# Mutating a nanobody against a Sphingomonas 2'-5' RNA ligase

The target, 2'-5' RNA ligase from Sphingomonas: MPDAPDTRLYLFAMLPEGVGDHLAVSNDIEPALPGLRLVSTARRHITLANLSAIDVPEDYRIQLAHWVMATVPPFAFRVVFDQLVASARNTLLKASQPLVGALEAQNHILDMLRHYGLDLPDKATPTPHVTLGYGHRDAGGVQPIDGISWLVDELVLVRSWHGRTWHEELGRWKLPMRQSAVA

The starting nanobody (both chains are numbered sequentially): QVKLEESGGGSVQAGGSLRLSCAASGHTGFLIIMGWFRQVPGKEREGVARILIVVGKTWYADSVRDRFTISQDNAKNTVYLQMNSLKLEDTAIYYCTLLLGGDNIRGPPYEVWGQGTQVTVSS

All structures and binding effects described here are computed predictions rather than measurements.

## Round 1: L52->G

The mutation L52->G, in the nanobody's CDR2, ranks about level with the starting design, which remains the reference. It removes a hydrophobic side chain and frees the backbone. Neither design can be placed reliably on the target, so the tie says little about what this position needs.

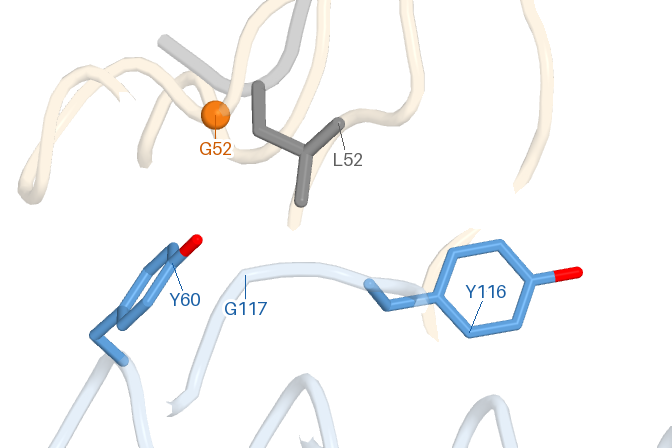
L52->G near target Y60, Y116 and G117, with the old side chain gray, the new one orange and target residues blue. These views use one predicted model apiece and draw its polar contacts as dashes; the description keeps to bonds found in a majority of the models.

## Round 2: L99->W and R106->W

With L99->W and R106->W in CDR3, the design ranks worse and is dropped. Both add aromatic bulk, and the second removes a positive charge. The binding mode stays uncertain, so contacts cannot explain the decline.

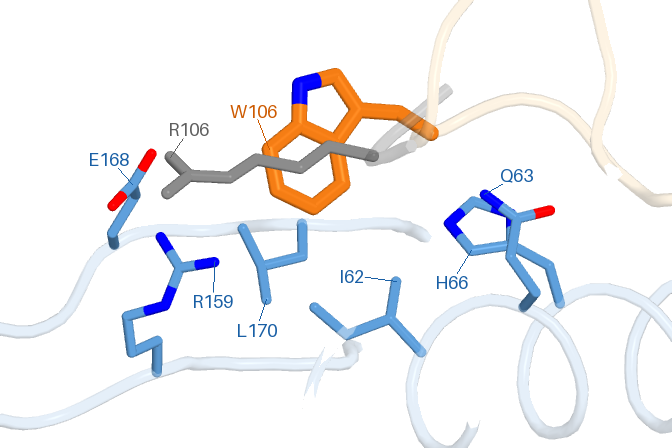
R106->W with target I62, Q63, H66, R159, E168 and L170.

## Round 3: G101->T and G107->F

The CDR3 pair G101->T and G107->F also ranks below the reference. Replacing glycines restricts the shapes a loop can adopt, but without a dependable model of either complex, the cause is unknown.

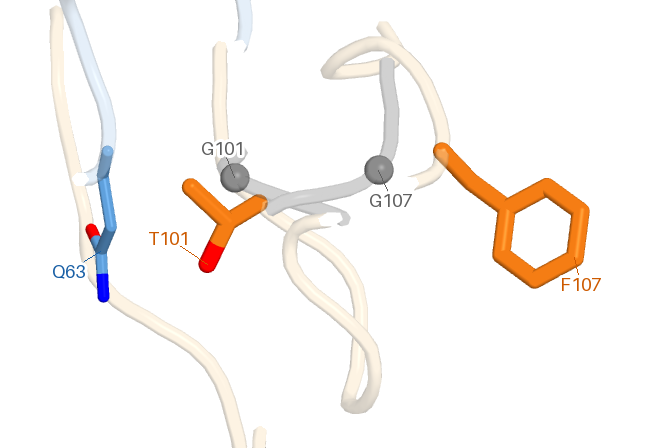
G101->T and G107->F near target Q63, with the old binder laid onto the new pose.

## Round 4: I32->T and I105->V

Combining I32->T in CDR1 with I105->V in CDR3 gives a worse ranking, and the starting design stays the reference. Both shorten an isoleucine, and threonine adds a polar hydroxyl. Again there are no trustworthy contacts to interpret.

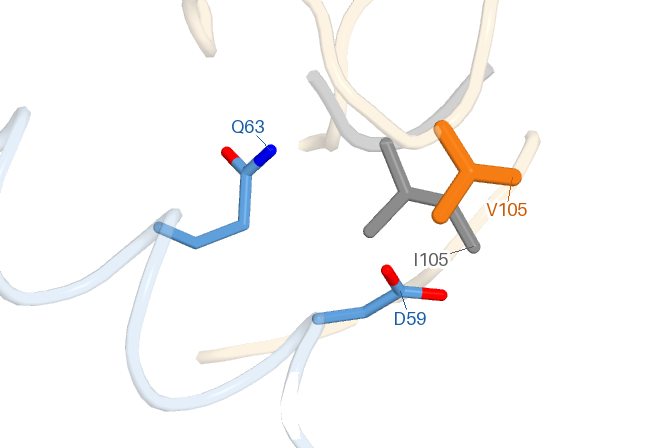
I105->V with target D59 and Q63.

## Round 5: I105->P and G107->R

Together, I105->P and G107->R in CDR3 rank far better, and this design becomes the reference. The nanobody now has a well-defined predicted position on the target. Its P105 rests against target I62 and L170 and makes a backbone hydrogen bond to target H66, while the backbone of its R107 bonds to target Q63.

Proline offers a compact nonpolar ring that suits those aliphatic neighbors. Adding a proline and removing a glycine also limit flexibility, which may hold the backbone in shape for bonding to the target's helix. Neither mutation can be credited alone.

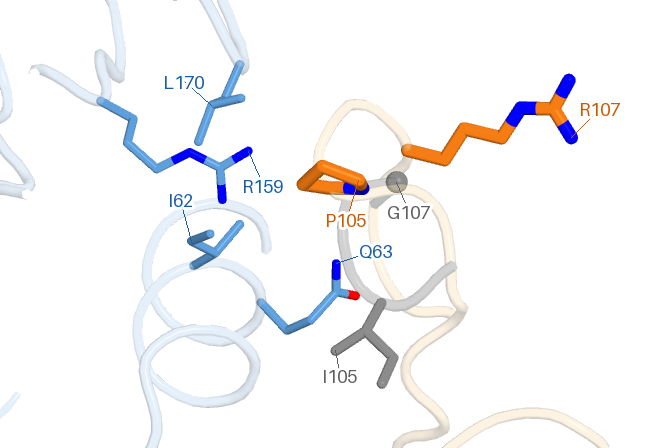
I105->P and G107->R with target I62, Q63, R159 and L170, the old binder laid onto the new pose.

## Round 6: R107->L and P108->Q

Making R107->L and P108->Q in CDR3 leaves the design ranking far worse, so both are discarded. Nanobody L107 only grazes target Q63, losing the hydrogen bond. Where nanobody P108 sat against target H66, glutamine merely brushes H66 and A70. Leucine has the same backbone groups as arginine, so the lost bond suggests that the loop has shifted, perhaps for want of the proline's rigidity.

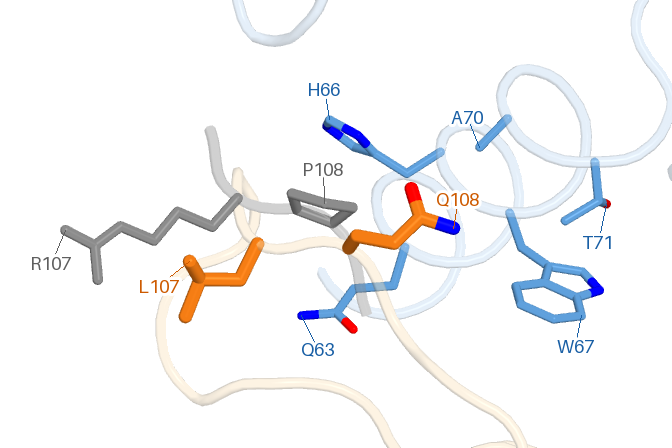
R107->L and P108->Q with target Q63, H66, W67, A70 and T71.

## Round 7: G101->L

On its own, G101->L in CDR3 ranks far worse than the reference. The glycine makes only slight contact with target Q63, yet with leucine the whole complex becomes uncertain. The position may lack room for a side chain, or need a backbone conformation that glycine adopts most easily.

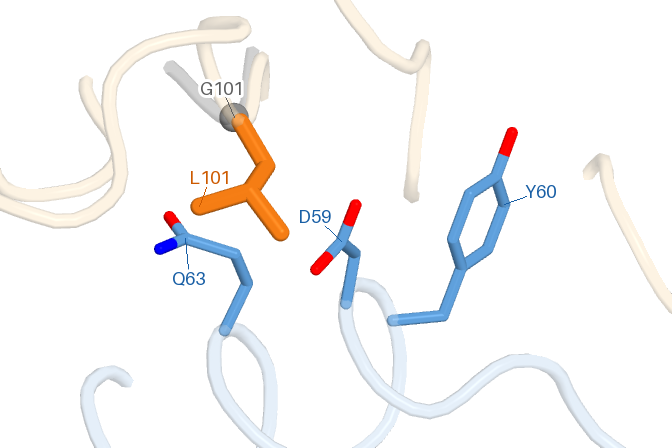
G101->L with target D59, Y60 and Q63, the variant laid onto the earlier design's pose.

## Round 8: N104->R and R107->F

A much worse ranking follows N104->R and R107->F in CDR3, and the reference is unchanged. Nanobody N104 lightly touches target Q63, and R107 bonds to it through the backbone. The variant has no reliable placement. Either new side chain could disturb the loop, although both attempts to replace R107 with a hydrophobic residue have accompanied steep declines.

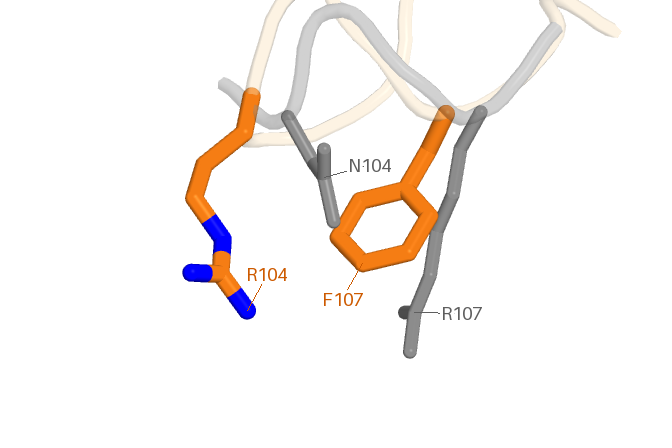
N104->R and R107->F, with no target residue close enough to be drawn.

## Round 9: I33->F and K57->Y

The design carrying I33->F in CDR1 and K57->Y in CDR2 ranks far worse and is set aside. In the reference, nanobody I33 lies against target Y116, while K57 contacts target G117 and forms a salt bridge with D119. The variant lacks a clear binding mode. Tyrosine cannot supply lysine's charge, and phenylalanine may crowd the space that isoleucine fills.

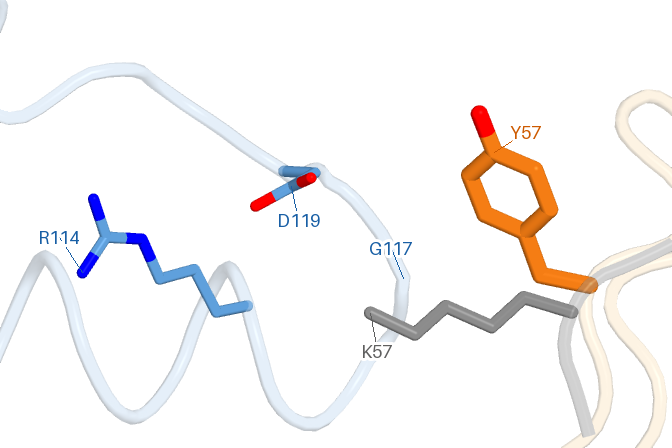
K57->Y with target R114, G117 and D119.

## Round 10: R106->P and P108->G

Introducing R106->P and P108->G into CDR3 produces a design that ranks far below the reference. Nanobody R106 normally lies along target E168 and L170, forming a salt bridge with E168 and a hydrogen bond to the backbone of E169. Proline can make neither polar interaction with this strand. Glycine, meanwhile, removes the ring that meets target H66. Either loss could explain why the variant no longer docks convincingly.

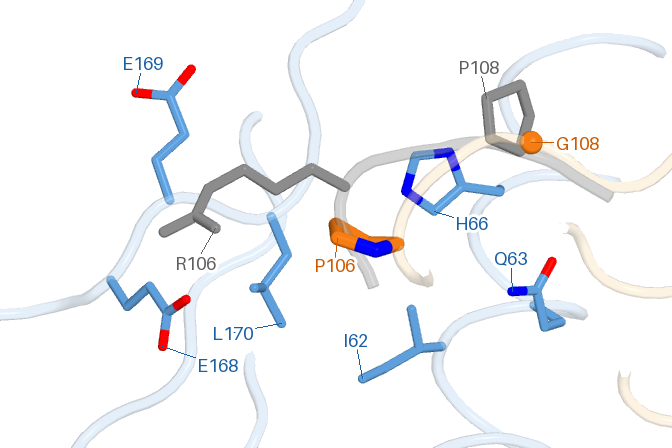
R106->P and P108->G with target I62, Q63, H66, E168, E169 and L170.

## Round 11: F30->Y and L99->M

Next come F30->Y in CDR1 and L99->M in CDR3, which rank far worse and are not kept. Nanobody F30 contacts target D59, Y60 and Q63, whereas tyrosine retains only D59. Methionine keeps leucine's contact with target W67 and adds L64, and nanobody R50 gains a hydrogen bond to the backbone of target H115.

The added hydroxyl may displace the aromatic ring from the helix at a cost that outweighs those gains, though methionine could also be responsible.

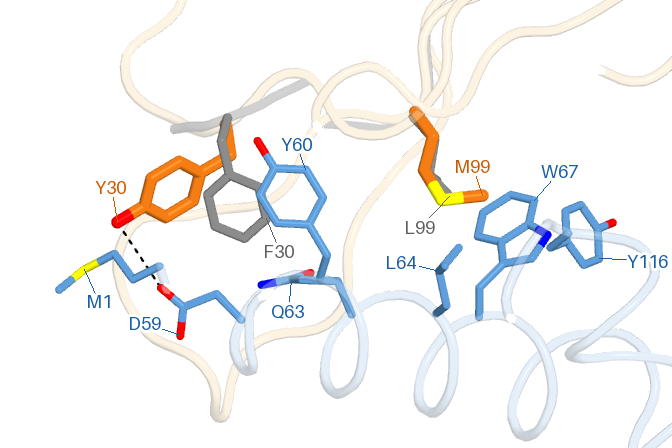
F30->Y and L99->M with target D59, Y60, Q63, L64, W67 and Y116.

## Round 12: L99->S and P108->S

Two CDR3 mutations, L99->S and P108->S, rank much worse, leaving the reference in place. The original leucine and proline cover target W67 and H66, respectively, and the variant cannot be positioned with confidence. Small, polar serines are probably poor substitutes against these aromatic rings. Every replacement at either position has fared badly, but always alongside another mutation.

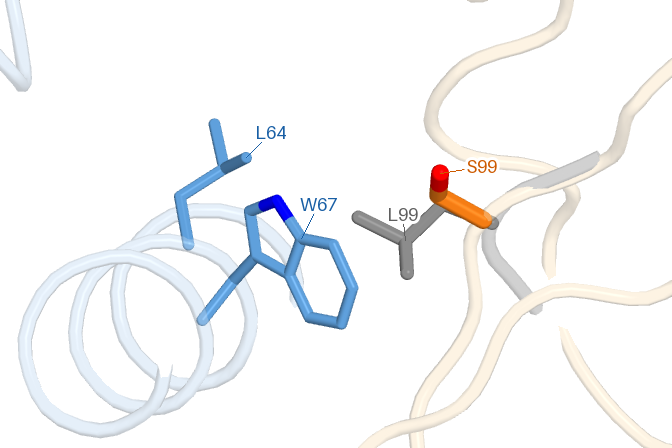
L99->S with target L64 and W67, the variant laid onto the earlier design's pose.

## Round 13: K57->L

The single CDR2 mutation K57->L ranks far worse and is rejected. Lysine contacts target G117 and pairs with D119, while leucine leaves the binding mode unresolved. This time the effect belongs to position 57 alone. Leucine and the earlier tyrosine are both uncharged, suggesting that this acidic spot on the target's loop needs a positive partner.

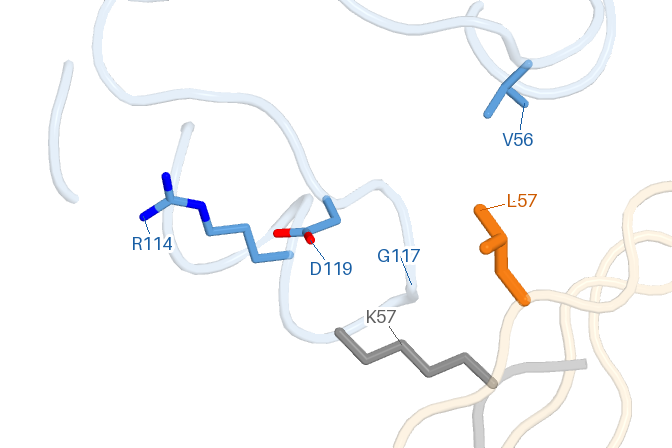
K57->L with target V56, R114, G117 and D119.

## Round 14: V55->T

With V55->T in CDR2, the design ranks better and takes over as the reference. Valine skims target V56 and G117, and threonine skims only V56. Elsewhere, nanobody R50 gains a hydrogen bond to the backbone of target H115.

Threonine keeps valine's branched shape and may suit a position at the interface's edge because its hydroxyl can interact with water. The R50 bond may help too, but it also appeared in round 11, so it does not guarantee improvement.

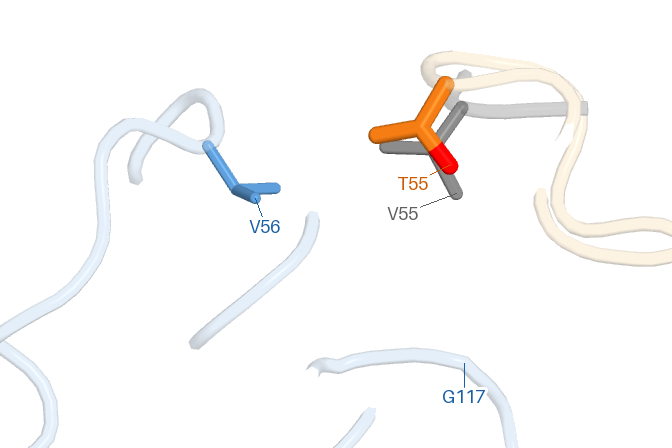
V55->T with target V56 and G117.

## Round 15: L52->M and G102->T

Adding L52->M in CDR2 and G102->T in CDR3 ranks better than the reference, and both are kept. Nanobody L52 contacts target G117, while the longer, flexible methionine also reaches Y60 and L64, plausibly filling a hydrophobic patch. Glycine's neutral result at this position came before there was a defined interface to lose.

At nanobody position 102, a glancing contact with target Q63 becomes a backbone hydrogen bond, perhaps because threonine steadies the loop. How the predicted gain divides between the mutations is unknown.

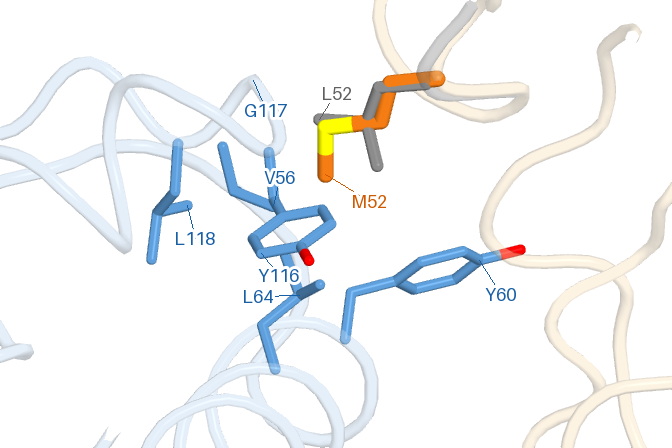
L52->M with target V56, Y60, L64, Y116, G117 and L118.

## The resulting design

The best design overall comes from round 15 and carries L52->M, V55->T, G102->T, I105->P and G107->R. It ranks far better than the start and has a confidently predicted interface.

Its sequence: QVKLEESGGGSVQAGGSLRLSCAASGHTGFLIIMGWFRQVPGKEREGVARIMIVTGKTWYADSVRDRFTISQDNAKNTVYLQMNSLKLEDTAIYYCTLLLGTDNPRRPPYEVWGQGTQVTVSS

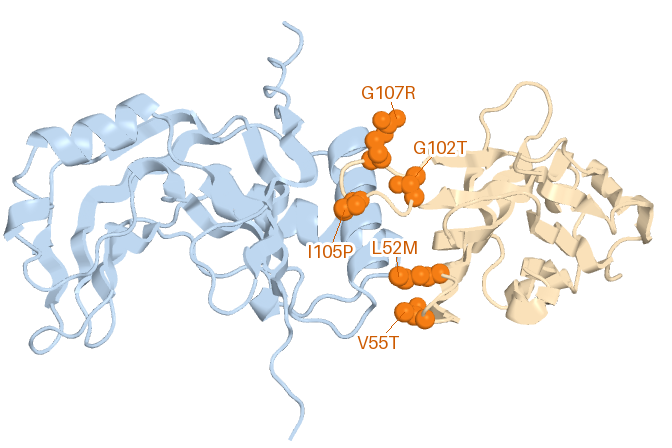
The whole final complex, with the target pale blue, the binder pale orange and side chains that differ from the start as orange spheres.

## What this target wants from a binder

The predictions favor nonpolar side chains against the target's helical surface. Nanobody F30, I32, M52 and V54 gather around target Y60, and nanobody L99 and P109 meet target W67. Nanobody I33 contacts target Y116, while R50 and W59 engage target H115.

They also favor positive charges facing the target's acidic residues: nanobody K57 opposite D119, and R106 opposite E168. The support is firmest for K57, which was mutated alone.

In CDR3, the favored loop keeps G101, P105 and P108, and offers backbone hydrogen bonds from T102 and R107 to target Q63 and from P105 to target H66. At the edge of CDR2, polar T55 is preferred to valine.

The predictions argue against bulk at nanobody position 101 and against removing the charge at 57. More tentatively, since the evidence comes from paired mutations, they disfavor tyrosine at 30, phenylalanine at 33, hydrophobic residues at 107, and replacing L99, R106 or P108.